# Side-chain requirements of a nanobody designed against a DUF3223 protein

The site posed a problem of mixed chemistry: a largely helical surface on which acidic, basic and neutral polar side chains lay among nonpolar ones. A binder had to cover this surface while compensating for the water it displaced from the polar groups. The target was a DUF3223 domain-containing protein from Pseudomonadota, and the binder was a 117-residue nanobody, numbered sequentially along its chain. All structures and binding outcomes described here were computed, and none was measured.

Target sequence: MAKKPFSLANGRSWSTRQEAIAHFTEMLGRYKVDETVPQGTDHDDLLALLQHYDRDVPQGQETKIGIGVERFAKGQCRGEGFTRPCFFVHRADGSSDDFSFIKAVRS

Starting nanobody: QVQLQESGGGLVQAGGSLRLSCKASGITLSSYLLTWYRQAPGKERELVALITNKDKTRTVDSVKGRFTISRDNVQNTVYLEMNNLKPEDTAVYYCNALDVDRDVEYWGQGTQVTVSS

Co-folded model of the target and the binder:
Amino acid sequence: MAKKPFSLANGRSWSTRQEAIAHFTEMLGRYKVDETVPQGTDHDDLLALLQHYDRDVPQGQETKIGIGVERFAKGQCRGEGFTRPCFFVHRADGSSDDFSFIKAVRS
Amino acid sequence: QVQLQESGGGLVQAGGSLRLSCKASGITLSSYLLTWYRQAPGKERELVALITNKDKTRTVDSVKGRFTISRDNVQNTVYLEMNNLKPEDTAVYYCNALDVDRDVEYWGQGTQVTVSS
């Protein structure tokens, strides 16, 4: 199977989707649970990833970005048989949600 | 039936070395994103190192320069070479194989590494 590049609107790109997923896997590993992702490169990459993920959501349906991103953080999600770390989006209205960068890259 | 089987763990003195292996059956690892995680008692499972299907590697800062991930596609095995081990490296180590295209991942059962001071 030919490998296709993966690119985000902020100018970030990788030669394959697996390389993009490796990027976000390593990024997640740099934070502690409950730690906020500071403004900067990591924040910008996560925002661009959610913009990519949300691009196919039909108008009028809920998006991961919602009314606007306030911050990203590392949290815990339920996995198969154990709790695993994941990214959360915290929105301007005080709501939050987890998201899968694997699903976002695949979208 | 897919299985990932870790081996090579054990008890080692601080400063010592171990090589962990994770042999796969039921899948061919060459196209997978391969990752080692570890989990110490009372802590969350955390990333240690990963290797892509193009053999690009990444390691977390706490083990950088001490641990090396590699893959052998002929043996269908991923390795973690661990050098200059410290007591804080004590954990159960798990291998993980991710098929990005199918969003399917497999986990091994884990191997215990214990580093005594």
């Amino acid at each position: 199977m030919a490998k296709k590049p993966f690119s985000l609107a902020n100018g970030r790109s990788w030669s394959t989707r697996q390389e993009a997923i490796a990027h976000f896997t390593e990024m997640l590993g740099r934070y502690k649970v409950d730690e906020t992702v500071p403004q900067g490169t990591d924040h910008d990459d996560l925002l661009a990833l959610l913009q990519h993920y949300d691009r196919d959501v039909p108008q009028g349906q809920e998006t991961k970005i919602g009314i606007g991103v306030e911050r990203f953080a590392k949290g815990q999600c339920r996995g198969e048989g154990f709790t695993r770390p994941c990214f959360f989006v915290h929105r301007a209205d005080g709501s939050s949600d987890d998201f899968s960068f694997i699903k976002a890259v695949r979208s | 039936q897919v299985q990932l089987q870790e081996s090579g763990g054990g008890l080692v003195q601080a400063g010592g070395s171990l090589r962990l292996s994770c042999k796969a059956s039921g899948i061919t690892l060459s196209s997978y994103l391969l990752t080692w995680y570890r989990q110490a008692p009372g802590k969350e499972r955390e990333l240690v190192a990963l290797i892509t299907n193009k053999d690009k590697t990444r390691t977390v800062d706490s083990v950088k320069g001490r641990f090396t991930i590699s893959r052998d596609n002929v043996q269908n095995t991923v390795y973690l070479e661990m050098n200059n081990l410290k007591p804080e490296d004590t954990a159960v180590y798990y291998c993980n194989a991710l098929d990005v295209d199918r969003d399917v991942e497999y986990w091994g059962q884990g191997t215990q590494v214990t580093v005594s001071s």

In the starting model, CDR1 and CDR2 faced the target helix bearing Gln18, Glu19, Ala22 and Glu26. CDR3 reached the target's Ile21, Arg84, Ile102 and Arg106, and framework residues rested against its Thr25 and Phe82. Each design was compared with the baseline, the best design up to that point. All mutations were in the binder.

## 1. Leu50Phe + Thr52Val + Asn53Asp

Predicted binding after these CDR2 mutations was about the same. Phe50 kept contact with target Ala22 but exchanged Thr25 for Glu26. Val52, lacking a hydroxyl, lost the hydrogen bond to target Glu19, while Asp53 gained one to target Thr16 and brought a negative charge near Glu19. The binder's Lys56 and Arg58 formed salt bridges with that glutamate. Gains and losses may have cancelled, and the baseline stood.

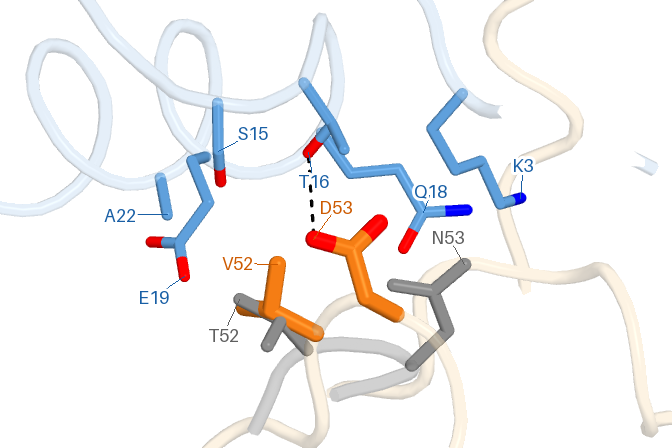
Asn53Asp and Thr52Val near target Thr16, Gln18, Glu19 and Ala22, with old side chains in gray, new ones in orange and target residues in blue. Only one of the repeated predictions is pictured each time, with dashes for its possible hydrogen bonds; only those that persist from model to model count as bonds in the text.

## 2. Thr28Ser

Computed affinity following Thr28Ser was essentially maintained. Neither side chain at this CDR1 position touched the target consistently, so removing a methyl group had little to act on. The mutation was not kept.

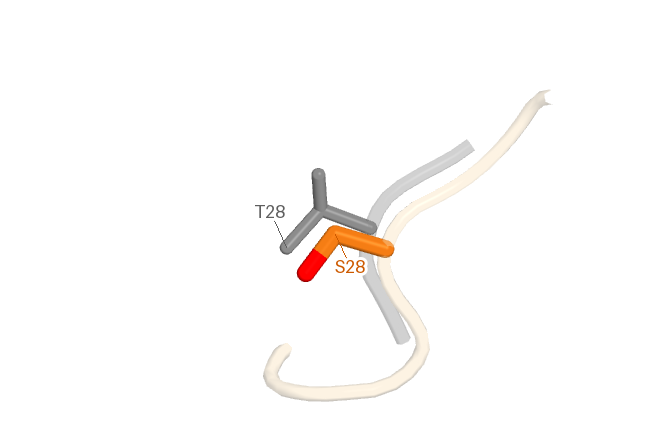
Thr28Ser, with no target residue close enough to be drawn.

## 3. Leu33Lys

The CDR1 mutation Leu33Lys greatly weakened predicted binding. Leucine had rested against target Gln18, whereas the lysine variant could not be placed reliably on the target. A plausible inference was that this position became too enclosed on binding to accommodate a charged amine. Leu33 was retained.

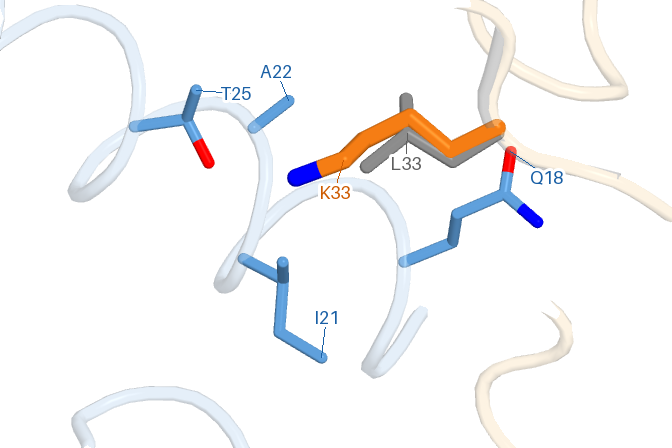
Leu33Lys laid onto the baseline pose, beside target Gln18, Ile21, Ala22 and Thr25.

## 4. Leu50Thr + Asp101Tyr + Asp103Tyr

Under this variant, the modelled interaction was strongly disfavoured, and no dependable arrangement of the complex emerged. In the baseline, Leu50 of CDR2 covered target Ala22 and Thr25, while in CDR3 Asp101 made a backbone hydrogen bond to target Arg106 and Asp103 lay against it. Shrinking a nonpolar contact and removing acids near an arginine could each have mattered, but their effects were inseparable. The set was discarded.

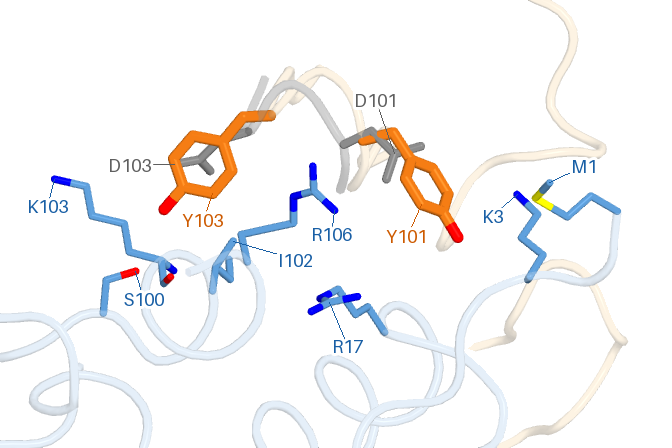
Asp101Tyr and Asp103Tyr near target Arg17, Ile102, Lys103 and Arg106.

## 5. Tyr32Glu + Leu33Thr + Arg58Glu

Binding after these mutations was predicted to be much weaker, and the nanobody shifted on the target. In CDR1, Glu32 paired with target Lys3 and, like Thr33, hydrogen-bonded to target Gln18. Position 58 of CDR2 left target His23 and Glu26 for a salt bridge with Lys74. Meanwhile, binder Ser31 lost its backbone hydrogen bond to Gln18, and binder Leu47 and Leu50 left target Thr25 and Ala22, respectively. The new polar contacts apparently did not compensate for the original fit, and none of the mutations was kept.

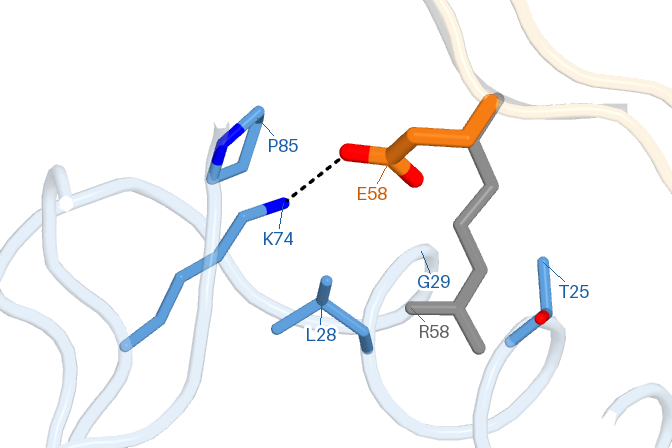
Arg58Glu near target Thr25, Gly29, Lys74 and Pro85, with the old binder laid onto the new pose.

## 6. Lys54Glu

Predicted affinity increased following Lys54Glu. This CDR2 lysine had only grazed target Ser15, Thr16 and Glu19, whereas glutamate hydrogen-bonded to Ser15, despite the like charge of nearby Glu19. The benefit may have come from that bond or from removing a positive charge near target Lys3. This design became the baseline.

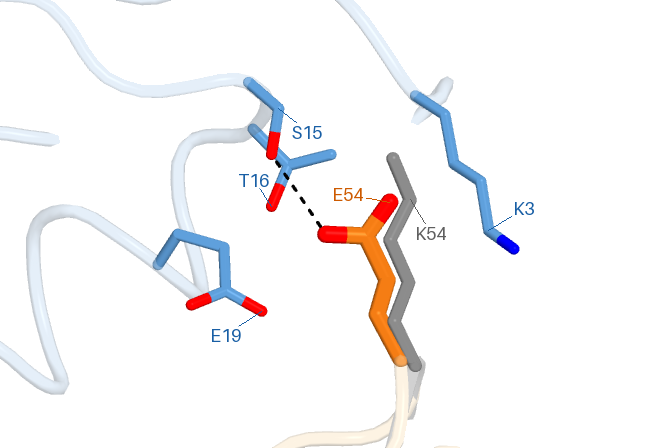
Lys54Glu among target Lys3, Ser15, Thr16 and Glu19.

## 7. Tyr32Trp

Tyr32Trp in CDR1 left modelled binding much as it was. Both rings made only glancing contact with target Gln18, so the larger one evidently found little more to cover. Tyrosine remained in the baseline.

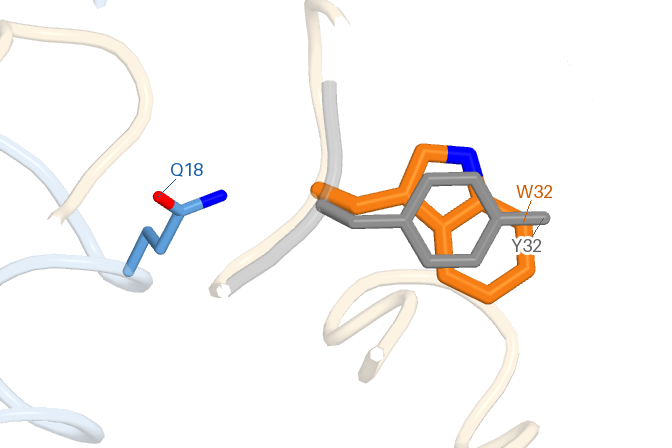
Tyr32Trp beside target Gln18.

## 8. Leu33Arg

Under the Leu33Arg variant, the predicted interaction was heavily disfavoured. Leucine had fitted against target Gln18 and Ala22, and with arginine the binding orientation became uncertain. As with lysine, a long, charged side chain seemed ill suited to this largely nonpolar stretch of helix. The baseline was unchanged.

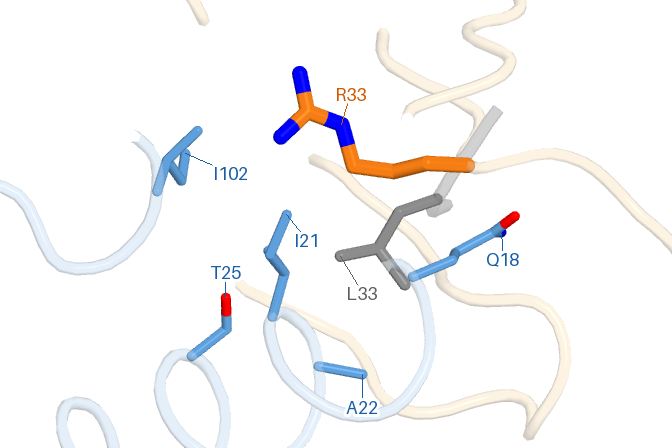
Leu33Arg near target Gln18, Ile21, Ala22, Thr25 and Ile102.

## 9. Arg58Trp

Computed binding after Arg58Trp was weaker. Arginine had extended across target Ala22, His23 and Glu26, whereas tryptophan engaged only Glu26, through close contact and a hydrogen bond. Binder Glu54 also switched from target Ser15 to a salt bridge with Lys3. The bulky indole may have disturbed the seating of CDR2, and it was not adopted.

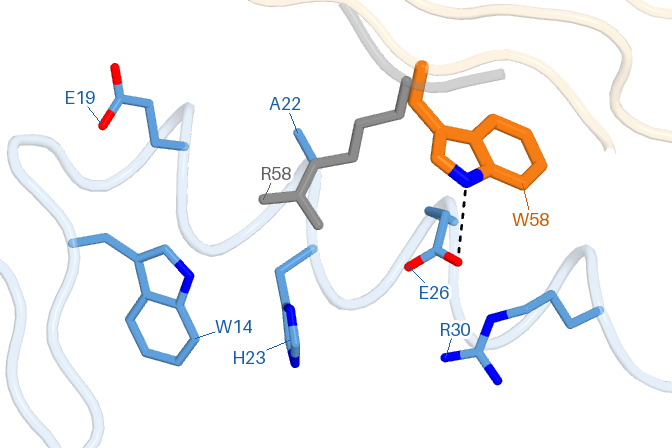
Arg58Trp near target Glu19, Ala22, His23, Glu26 and Arg30.

## 10. Tyr32Leu + Asn53Ser + Lys56Arg

Modelled affinity rose following this combination. Leu32, like tyrosine, scarcely reached target Gln18. Ser53 preserved the backbone hydrogen bond to Gln18 and added a side-chain one. Where Lys56 had simply rested against target Glu19, Arg56 formed a salt bridge with it and hydrogen-bonded to Ser15. Elsewhere, binder Glu44 paired with target Lys74, and binder Val100 met target Arg106. The richer polar network was a likely explanation, although no single mutation could be credited. All three were carried forward.

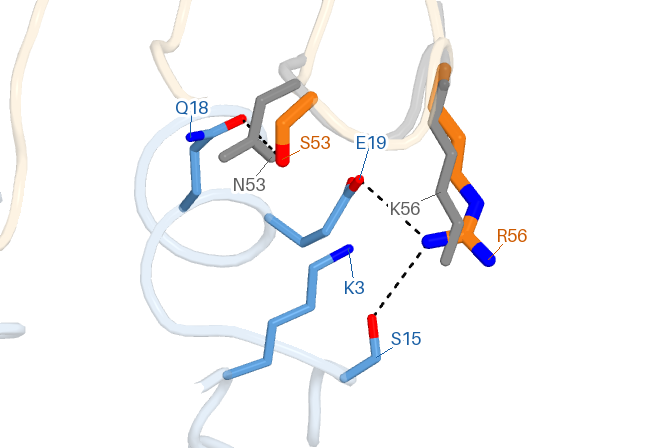
Asn53Ser and Lys56Arg near target Lys3, Ser15, Gln18 and Glu19.

## 11. Asp103Trp

The CDR3 mutation Asp103Trp left predicted binding largely unaltered. Tryptophan gave up a salt bridge with target Arg106 and spread over Arg17, Ile21, Ile102 and Arg106. However, binder Leu98 lost contact with Ile102, and binder Val100 lost both Ile21 and its backbone hydrogen bond to Arg106. The ring appeared mainly to take over surface that its neighbours had covered. Asp103 was retained.

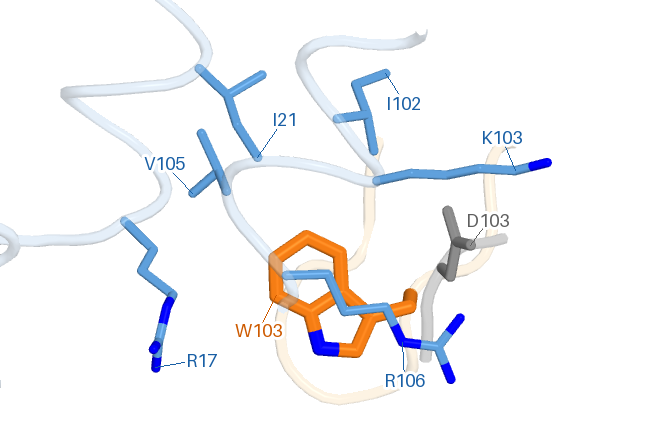
Asp103Trp beside target Arg17, Ile21, Ile102 and Arg106.

## 12. Thr52Ser

Under the Thr52Ser variant, the computed interaction was essentially unaffected. Serine preserved the hydrogen bond to target Glu19, although threonine's closer fit and the salt bridge from binder Arg56 to Glu19 were lost. Either small hydroxyl side chain thus seemed adequate. Threonine stayed.

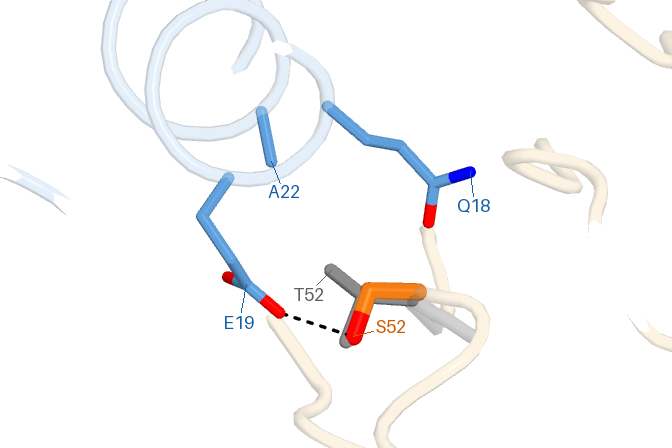
Thr52Ser beside target Gln18, Glu19 and Ala22.

## 13. Arg58Tyr

Predicted binding after Arg58Tyr was stronger. Tyrosine contacted only target Glu26, giving up Ala22 and His23, but binder Leu50 now also reached Glu26, and binder Arg56 formed a salt bridge with it. Tryptophan had produced neither gain, although it was tested while position 56 was still lysine. The smaller ring may have let its neighbours close around the glutamate. This design became the baseline.

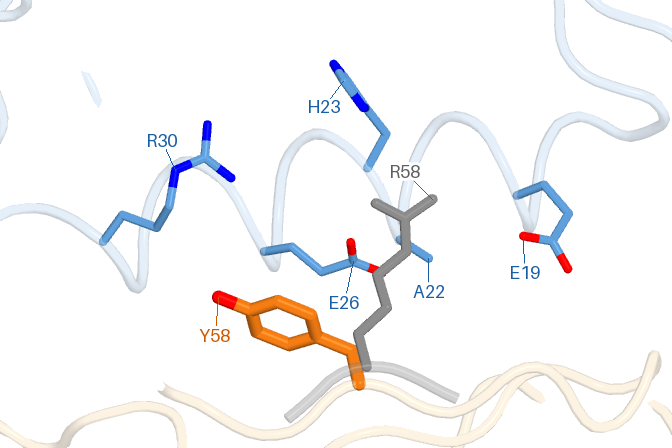
Arg58Tyr near target Glu19, Ala22, His23, Glu26 and Arg30.

## 14. Glu54Tyr

Affinity following Glu54Tyr was predicted to hold about level. Tyrosine lay against target Thr16, abandoning the hydrogen bond to Ser15 but also removing the negative charge beside Glu19. That bond was therefore replaceable, and the gain in design 6 may have owed something to the removal of lysine. Glu54 was kept.

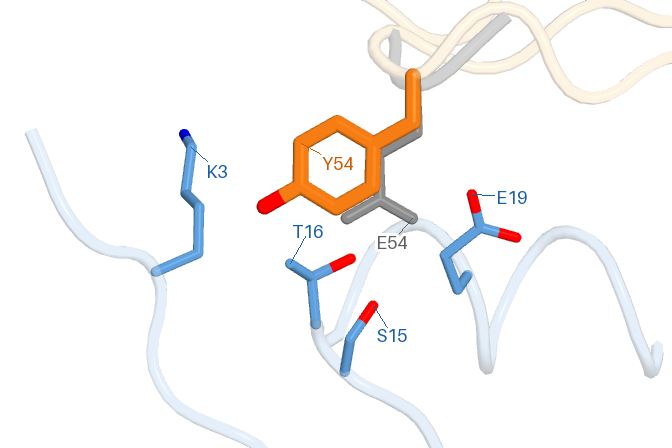
Glu54Tyr among target Lys3, Ser15, Thr16 and Glu19.

## 15. Leu33Arg

Leu33Arg, now introduced into the updated baseline, sharply weakened modelled binding. The fit of leucine against target Gln18 and Ala22 again gave way to a complex with no trustworthy geometry. The intervening mutations had not made a positive charge acceptable here, and leucine remained.

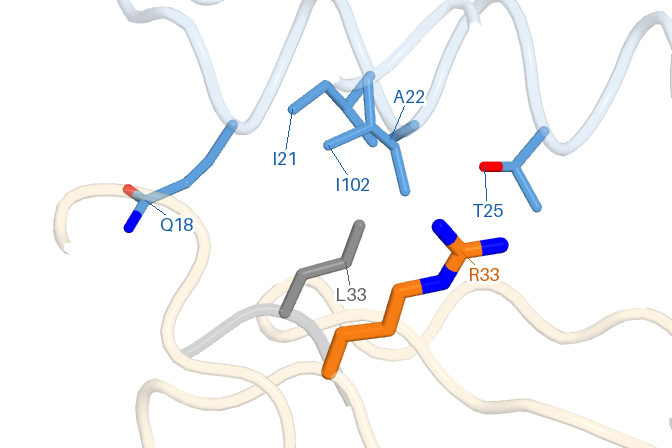
Leu33Arg beside target Gln18, Ile21, Ala22, Thr25 and Ile102.

## 16. Thr52Val + Arg56Lys + Tyr58Arg

Under this CDR2 variant, the predicted interaction was strongly disfavoured. Val52 lay against target Glu19 and Ala22 and made a backbone hydrogen bond to Gln18, but lost the bond to Glu19. Lys56 paired with Glu19 alone, Arg58 made no lasting contact, and binder Leu50 withdrew from target Glu26. The backbone hydrogen bonds to Gln18 from binder Ser31 and Ser53 disappeared, while one from Leu33 appeared.

Valine had been tolerated within design 1, which suggested that the combined disruption around Glu26 and Gln18 mattered more than that mutation alone. The set was discarded.

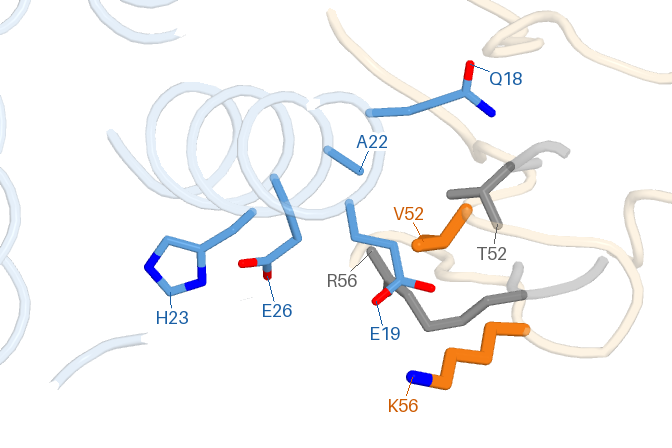
Thr52Val and Arg56Lys near target Gln18, Glu19, Ala22 and Glu26.

## 17. Ser53Trp

Computed binding after Ser53Trp was about the same. Tryptophan retained the backbone hydrogen bond to target Gln18 and replaced the side-chain bond with contact against Lys3 and Gln18. Binder Glu54 lost its contacts with target Ser15 and Glu19. Added surface may have offset the lost polar interactions. Serine was retained.

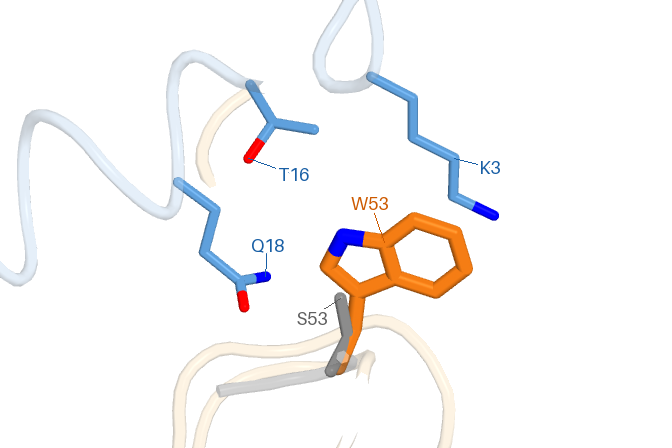
Ser53Trp near target Lys3, Thr16 and Gln18.

## 18. Ser30Phe

Predicted affinity following Ser30Phe was roughly maintained. Neither residue at this CDR1 position engaged the target persistently, so the added ring probably had no partner. The baseline stood.

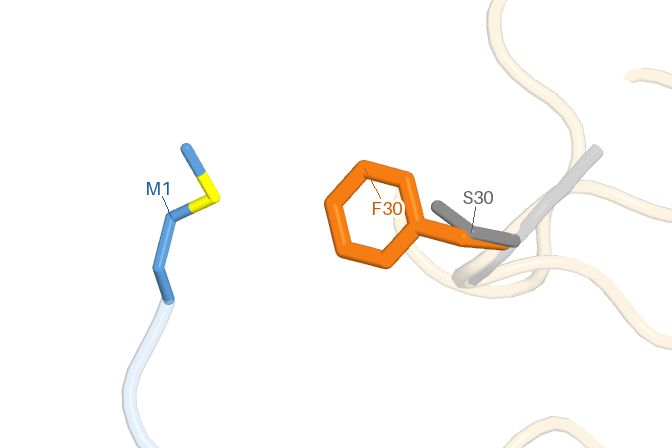
Ser30Phe near target Met1.

## The final design and the preferences of the site

The best design overall was design 13, which differed from the start by Tyr32Leu + Asn53Ser + Lys54Glu + Lys56Arg + Arg58Tyr. It was predicted to bind far better than the starting nanobody, and its interface was modelled with confidence.

Final nanobody: QVQLQESGGGLVQAGGSLRLSCKASGITLSSLLLTWYRQAPGKERELVALITSEDRTYTVDSVKGRFTISRDNVQNTVYLEMNNLKPEDTAVYYCNALDVDRDVEYWGQGTQVTVSS

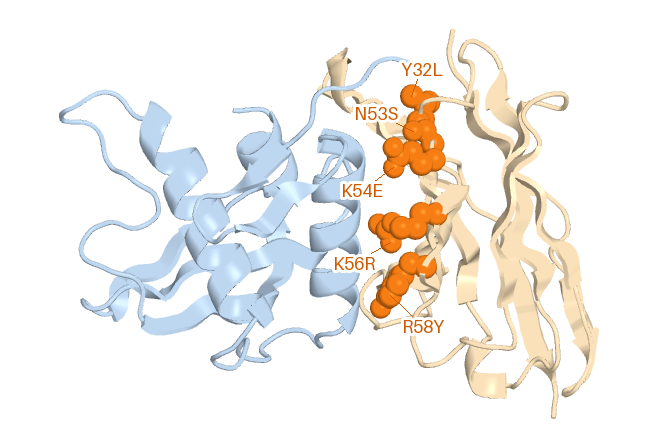
The whole final complex, with the target in pale blue, the binder in pale orange and the side chains that differ from the start as orange spheres.

The predictions favoured a nonpolar centre bordered by well-placed polar groups. Binder Leu33, against target Gln18 and Ala22, was the most clearly sensitive position. Binder Leu47 and Leu50 continued the nonpolar surface along the helix, while Ser31 and Ser53 held Gln18 through backbone hydrogen bonds.

In CDR2, the favoured arrangement placed a small hydroxyl side chain at 52 against target Glu19, an arginine at 56 spanning Glu19 and Glu26, and a tyrosine at 58 beside Glu26. Position 54 did better with glutamate than with lysine and also accepted tyrosine.

In CDR3, Leu98 and Val100 covered the target's Ile21 and Ile102, and Asp101, Asp103 and Glu105 paired with its Arg17, Arg106 and Arg84, respectively. Framework Arg45 and Trp107 rested on target Phe82. Most of these residues were never varied alone, so their importance was inferred from the structure.

The predictions argued against lysine or arginine at binder position 33, tryptophan at 58, and combinations that loosened the hold on target Gln18 and Glu26. Larger rings at binder positions 30, 32, 53 and 103 brought no predicted gain, and new contacts appeared to help only when the existing fit was largely preserved.